# A minibinder against a Sphingobium DUF86 domain-containing protein

Target, the DUF86 domain-containing protein from Sphingobium: MSEWDRDRDLLELIIELIGHVQRRVPKLTAADFLVDKDEIDLTAFRLLHIGEATNKLSPEFKARYPAMPWADIYRMRNIISHDYFGLDPHIVWQTAMHGMEELLVICRAELNSLN

Starting binder: DNSVSSLQEFLILTFIEAAGKQIERFEKDPSSKKLRKILEIFLKDFQEMYEEIKDKDPELAEKVKEAIEKVKKVLASN

Predicted structure:
Amino acid sequence: MSEWDRDRDLLELIIELIGHVQRRVPKLTAADFLVDKDEIDLTAFRLLHIGEATNKLSPEFKARYPAMPWADIYRMRNIISHDYFGLDPHIVWQTAMHGMEELLVICRAELNSLN
Amino acid sequence: DNSVSSLQEFLILTFIEAAGKQIERFEKDPSSKKLRKILEIFLKDFQEMYEEIKDKDPELAEKVKEAIEKVKKVLASN
């Protein structure tokens, strides 16, 4: 599988996972989310895999978007991975509501140009 | 662009909040090898963040520097 084909597969996965988050989380109030352990766990799982897939994008892809904070996105994924049981639900909420829009726009734009 | 984006600022402030929670946990359980390791990861990440942003956003960099000092203090005192 070429590096280009791998990036395409990763972009599709990222868009799908962000879509799953965006279909569920905005339907909740912050108050309801922060006490709903199932939604917190489901959302944290999805954010973890969004971060993992984003980290696997090629260096060439990432170099086309130098304004994106690729290192900080990976650091956020590491926080979720290393301390899942101590994870602050507010951080999960804020990341789900506010942390994914720019990534989604970039992934959609690149996938469209590939097709 | 030689400035910090809104997304980068959001992530860094989120990191600072997350570290604060781990400092509180460690202060209550200072013998925890797991919590010490988590704080050491935060310290390394904050030191890298500071170097990346200090010339782009000095105000945000100062907040990161404050987080570095707080983590160093709690690790050294235990």

Every structure and every effect on binding described here comes from computation, not experiment.

## The patch around target Ile91

The first variant puts threonine in place of binder Ile12, tyrosine in place of Ala18 and serine in place of Asp45. It is predicted to perform better than the starting design and becomes the current lead. On helix 1, Ala18 reaches only target Ile91, while tyrosine also covers target Ile79 and Leu87 and hydrogen bonds to target Asp83. That fuller fit plausibly outweighs the salt bridge to target Arg75 that Ser45 gives up on helix 2. Position 12 only grazes the target either way.

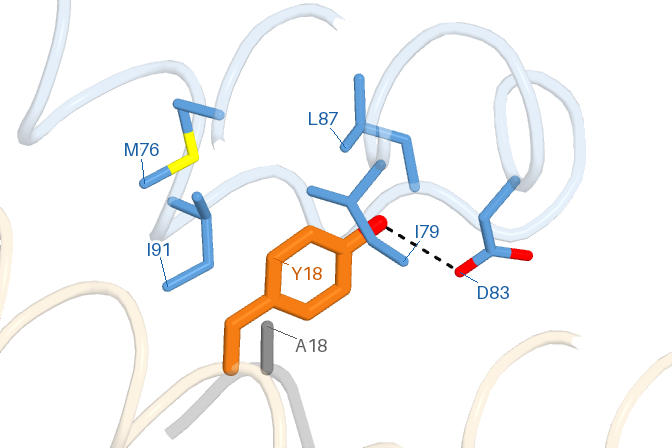
Tyrosine in place of binder Ala18 near target Ile79, Asp83, Leu87 and Ile91, with the old side chain gray, the new one orange and target residues blue. Dashes in these pictures mark polar contacts in a single prediction; a bond that most other predictions lack is treated as absent in the text.

Next come alanine in place of binder Thr14 and leucine in place of Ile38. Predicted verdict: a much impaired binder. Thr14, on helix 1, rests against target Met76 and Ile91 and hydrogen bonds to target Gln94. Alanine lacks the hydroxyl and hardly reaches the hydrophobic pair. Leu38, on helix 2, keeps target Asp83 and adds Ile79, so position 14 is the likelier cause.

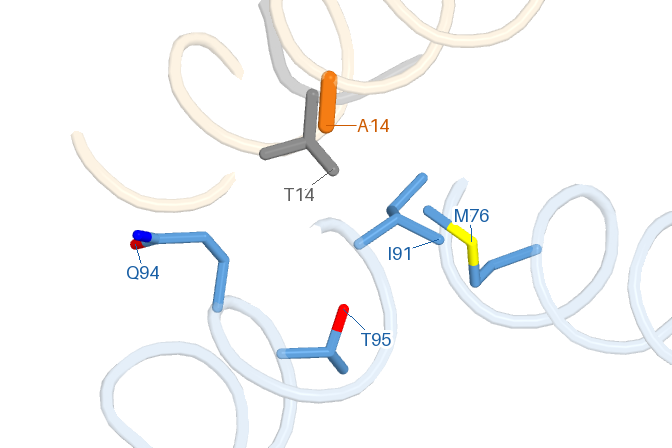
Alanine in place of binder Thr14, with target Met76, Ile91 and Gln94.

With glutamine in place of binder Glu17 and tyrosine in place of Ser45, the variant wins on predicted affinity and becomes the current lead. Position 17 stays on target Ile91 but moves its hydrogen bond from target His90 to Gln94, and the neutral amide may sit more comfortably near acidic target Asp88. Tyr45 keeps contact with target Arg75 and is long enough to hydrogen bond to target Asn78. Either edit could contribute.

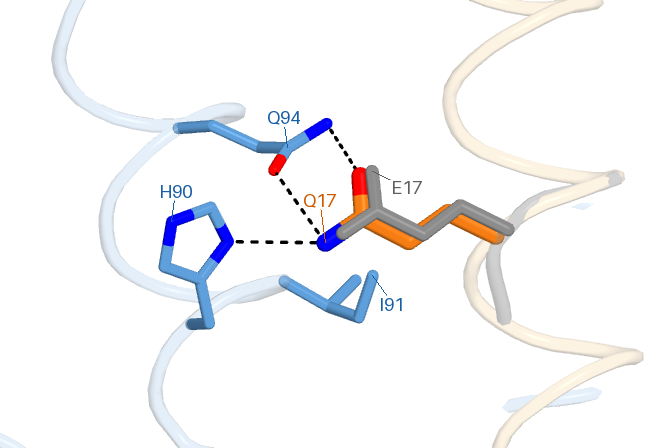
Glutamine in place of binder Glu17, with target His90, Ile91 and Gln94.

This variant has isoleucine in place of binder Phe15, lysine in place of Gln47 and histidine in place of Asn78. Predicted binding verdict: steady, so the current lead stays. The Phe15 ring lies across target Arg75, Met76 and Ile79, whereas the smaller isoleucine only skims that surface. The other edited positions have no lasting contact. The tie suggests that the ring is dispensable.

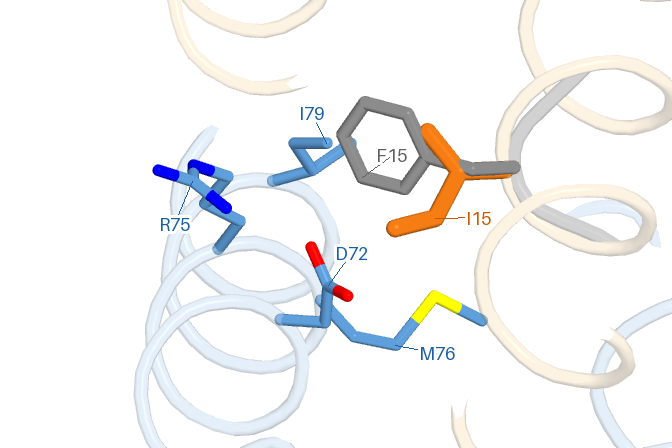
Isoleucine in place of binder Phe15, with target Asp72, Arg75, Met76 and Ile79.

The variant with glutamate in place of binder Gln17 and leucine in place of Ile38 loses predicted affinity. Glu17 still meets target Ile91, but neither it nor binder Thr14 now hydrogen bonds to target Gln94. Leu38 adds contact with target His82. The lost bonds point toward position 17, though Leu38 also appears in the earlier losing variant and cannot be cleared.

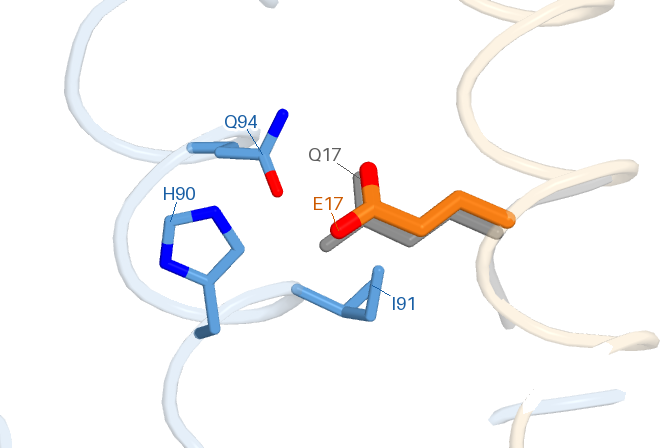
Glutamate in place of binder Gln17, with target His90, Ile91 and Gln94.

## The target helix from Arg75 to Asp83

With aspartate in place of binder Tyr45 and tryptophan in place of Glu48, the variant is predicted to perform far worse than the current lead. No reliable bound arrangement emerges. The edits remove the tyrosine that engages target Arg75 and Asn78, along with the helix 2 glutamate that pairs with target Arg75. Asp45 forms its own salt bridge in the starting design, but apparently cannot compensate here.

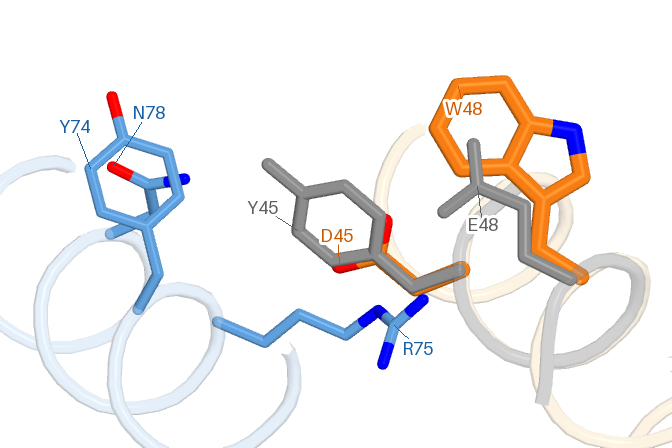
Aspartate in place of binder Tyr45 and tryptophan in place of Glu48, with target Tyr74, Arg75 and Asn78.

Valine in place of binder Tyr18 comes with tyrosine in place of Glu48. Predicted verdict: a severely impaired binder. Its placement on the target is uncertain. Valine is probably too short to span target Met76, Ile79, Leu87 and Ile91 as Tyr18 does, and neutral Tyr48 cannot form a salt bridge with target Arg75.

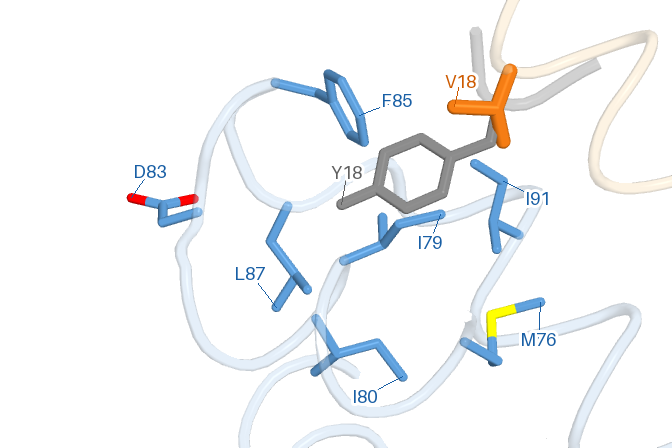
Valine in place of binder Tyr18, with target Met76, Ile79, Leu87 and Ile91.

Isoleucine in place of binder Phe15 returns, now with alanine in place of Gln22 and glutamate in place of Lys72. This variant wins on predicted affinity and becomes the current lead. Ile15 settles against target Met76 alone, Ala22 drops a faint contact with target Asp83 and Gly86, and binder position 72, on helix 3, stays off the interface. Binder Tyr18 regains a hydrogen bond to target Asp83 that the previous lead lacks, which may help. Because the earlier Ile15 variant only ties, isoleucine cannot simply take the credit.

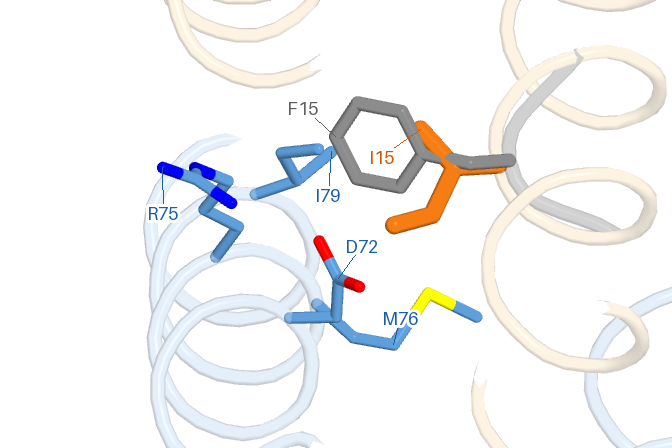
Isoleucine in place of binder Phe15, with target Asp72, Arg75, Met76 and Ile79.

Next are leucine in place of binder Tyr18, asparagine in place of Lys21 and alanine in place of Val74. Predicted binding verdict: steady, and the current lead is kept. Leucine holds target Met76 and Ile91 but gives up Ile79, Leu87 and the hydrogen bond to Asp83. Possibly in compensation, Asn21 hydrogen bonds to target Asp88, which lysine merely leans on, and binder Ile15 picks up target Ile79. Binder position 74 is away from the target.

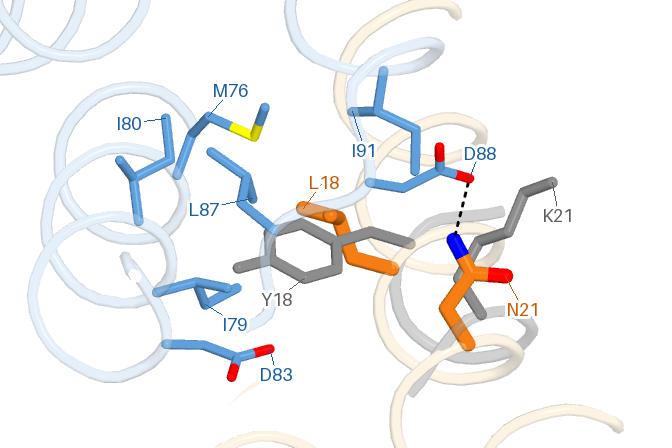
Leucine in place of binder Tyr18 and asparagine in place of Lys21, with target Met76, Ile79, Asp83, Asp88 and Ile91.

## The surface around target Pro69 and Gly99

The variant with arginine in place of binder Phe10, proline in place of Ile38 and glycine in place of Tyr45 loses much of its predicted affinity. The model cannot dock it convincingly. Phe10, on helix 1, lies over target Gln94, Thr95, His98 and Gly99, a surface that may suit a flat ring better than a charged chain. Proline and glycine also tend to destabilize helices, and here they replace helix 2 residues touching target Asp83 and Arg75.

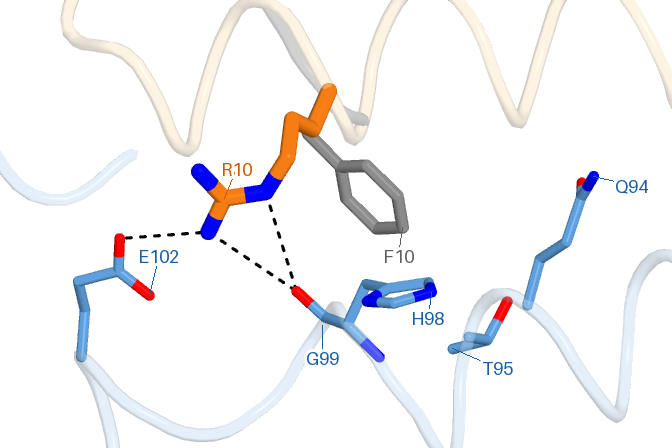
Arginine in place of binder Phe10, with target Gln94, Thr95, His98 and Gly99.

With histidine in place of binder Leu7, arginine in place of Gln8 and asparagine in place of Lys34, the variant is predicted to perform worse than the current lead. Early in helix 1, Leu7 nestles among target Met68, Pro69, Gly99 and Glu102. Histidine stays there and hydrogen bonds to target Glu102 and the Gly99 backbone, but burying a polar ring may cost more than those bonds return. Arg8 pairs with target Asp72 while nearing the like charge of target Arg75. Position 34 remains marginal.

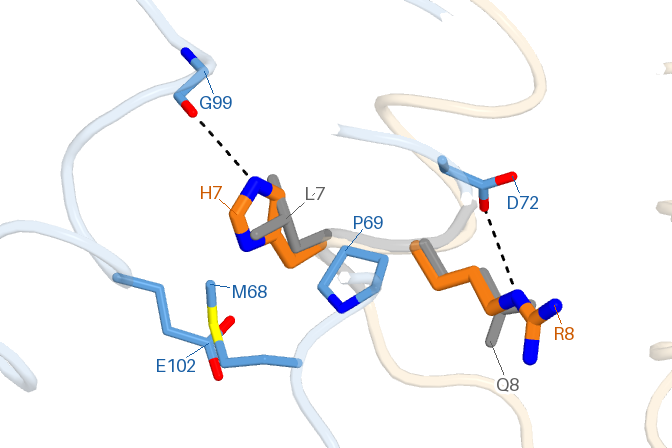
Histidine in place of binder Leu7 and arginine in place of Gln8, with target Met68, Pro69, Asp72, Gly99 and Glu102.

Tryptophan in place of binder Leu7 comes with asparagine in place of Phe10. Predicted verdict: a greatly impaired binder. No trustworthy complex is modelled. Tryptophan may be too bulky for the space beside target Met68 and Pro69, while asparagine offers little to cover target His98 and Gly99.

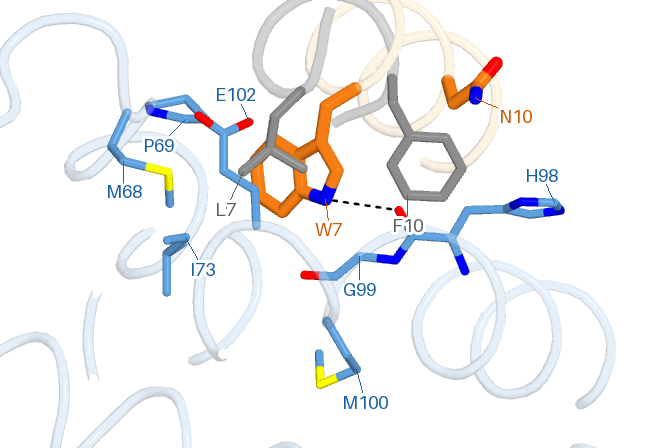
Tryptophan in place of binder Leu7 and asparagine in place of Phe10, with target Met68, Pro69, His98 and Gly99.

With phenylalanine in place of binder Leu7, arginine in place of Gln8 and arginine in place of Glu48, the variant loses heavily on predicted affinity. Its binding mode is unresolved. A ring may again fit the leucine site poorly, and both arginines would bring positive charge toward target Arg75, one of them replacing its salt bridge partner.

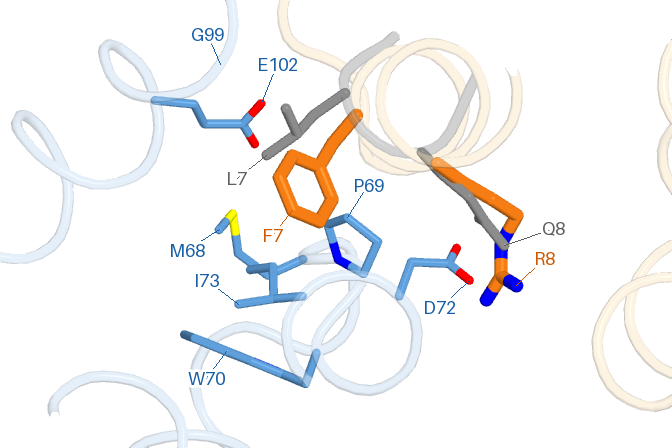
Phenylalanine in place of binder Leu7 and arginine in place of Gln8, laid onto the earlier design's pose, with target Met68, Pro69, Asp72 and Gly99.

## Target Arg75 and the helix 1 contacts

This variant has arginine in place of both binder Glu48 and Glu52. Predicted binding verdict: sharply worsened. The model finds no dependable fit. In the current lead, both helix 2 glutamates form salt bridges with target Arg75, so reversing their charge probably turns attraction into repulsion. Removing the like-charge pairing of Glu52 with target Asp72 does not appear to make up for it.

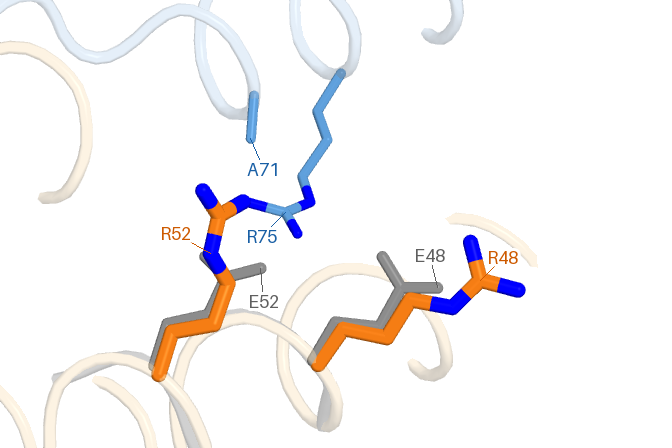
Arginine in place of binder Glu48 and Glu52, laid onto the earlier design's pose, with target Ala71 and Arg75.

The variant with valine in place of binder Ile15, phenylalanine in place of Tyr18 and proline in place of Glu48 loses predicted affinity. Position 15 shifts from target Met76 to Ile79. Phe18 keeps the hydrophobic contacts and adds target Ile80, but has no hydroxyl for target Asp83. Pro48 touches target Arg75 without a salt bridge and may strain helix 2. Since the Leu18 variant ties without the Asp83 bond, proline is the stronger suspect.

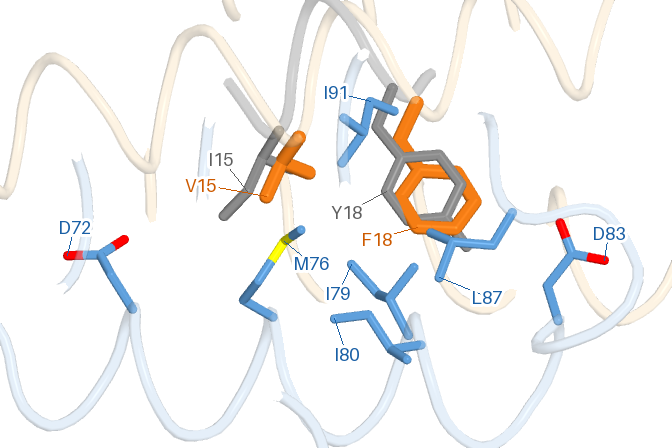
Phenylalanine in place of binder Tyr18 and valine in place of Ile15, with target Met76, Ile79, Ile80, Asp83 and Ile91.

With threonine in place of binder Leu7, tyrosine in place of Phe10 and asparagine in place of Gln17, the variant is predicted to perform far worse than the current lead. The binder shifts on the target. Thr7 leaves the leucine site for target His98, Tyr10 only brushes target Gln94, and the shorter Asn17 loses target Ile91 and Gln94. Changing these anchors together seems to pull helix 1 out of register.

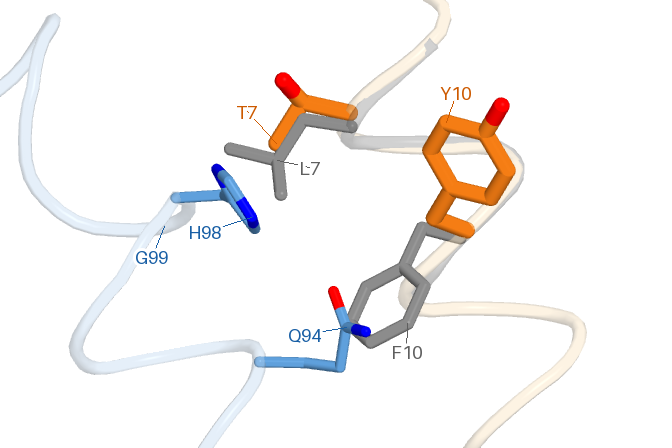
Threonine in place of binder Leu7 and tyrosine in place of Phe10, with the old binder laid onto the new pose beside target Gln94, His98 and Gly99.

Asparagine in place of binder Phe10 comes with serine in place of Lys21 and arginine in place of Glu48. Predicted verdict: an impaired binder. Asn10 retains only a slight touch on target His98, Ser21 loosens the contact with target Asp88, and Arg48 forfeits the salt bridge to target Arg75. The contacts do not explain why this loss is milder than those of other Asn10 or Arg48 variants.

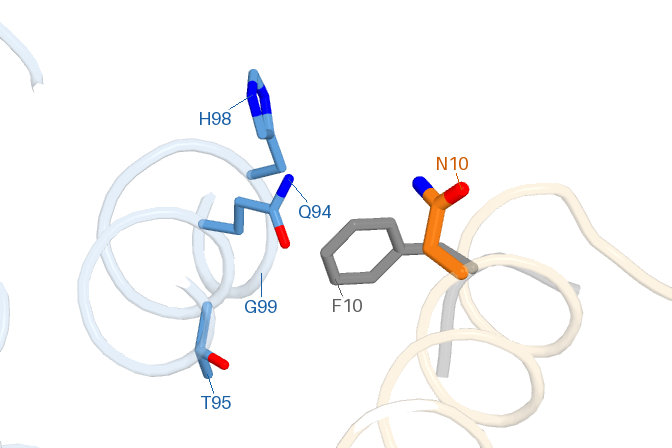
Asparagine in place of binder Phe10, with target Gln94, Thr95, His98 and Gly99.

## The interface as a whole

The best design is the current lead, carrying Thr12, Ile15, Gln17, Tyr18, Ala22, Tyr45 and Glu72. It is predicted to bind far better than the starting design, with a confidently modelled interface.

Final binder: DNSVSSLQEFLTLTIIQYAGKAIERFEKDPSSKKLRKILEIFLKYFQEMYEEIKDKDPELAEKVKEAIEKVEKVLASN

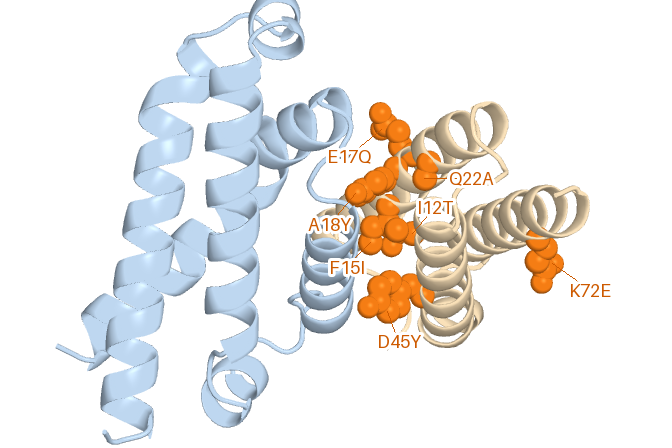
The whole final complex, with the target pale blue, the binder pale orange and the side chains that differ from the start shown as orange spheres.

Because every variant combines edits, preferences at single positions are inferences. On binder helix 1, the predictions favor leucine at 7 against target Met68 and Pro69, and phenylalanine at 10 over target His98 and Gly99. They favor threonine at 14 and glutamine at 17, which both touch target Ile91 and hydrogen bond to target Gln94. Binder position 18 suits a sizeable, largely hydrophobic side chain, with tyrosine also reaching target Asp83 and leucine tolerated in one combination. Position 15 needs no ring.

On binder helix 2, the predictions favor glutamates at 48 and 52 around target Arg75, tyrosine at 45 reaching target Asn78, and keeping isoleucine at 38. They argue against positive charge near target Arg75, proline or glycine in this helix, aromatic or polar replacements for binder Leu7, polar replacements for Phe10, and cutting Thr14 down to alanine.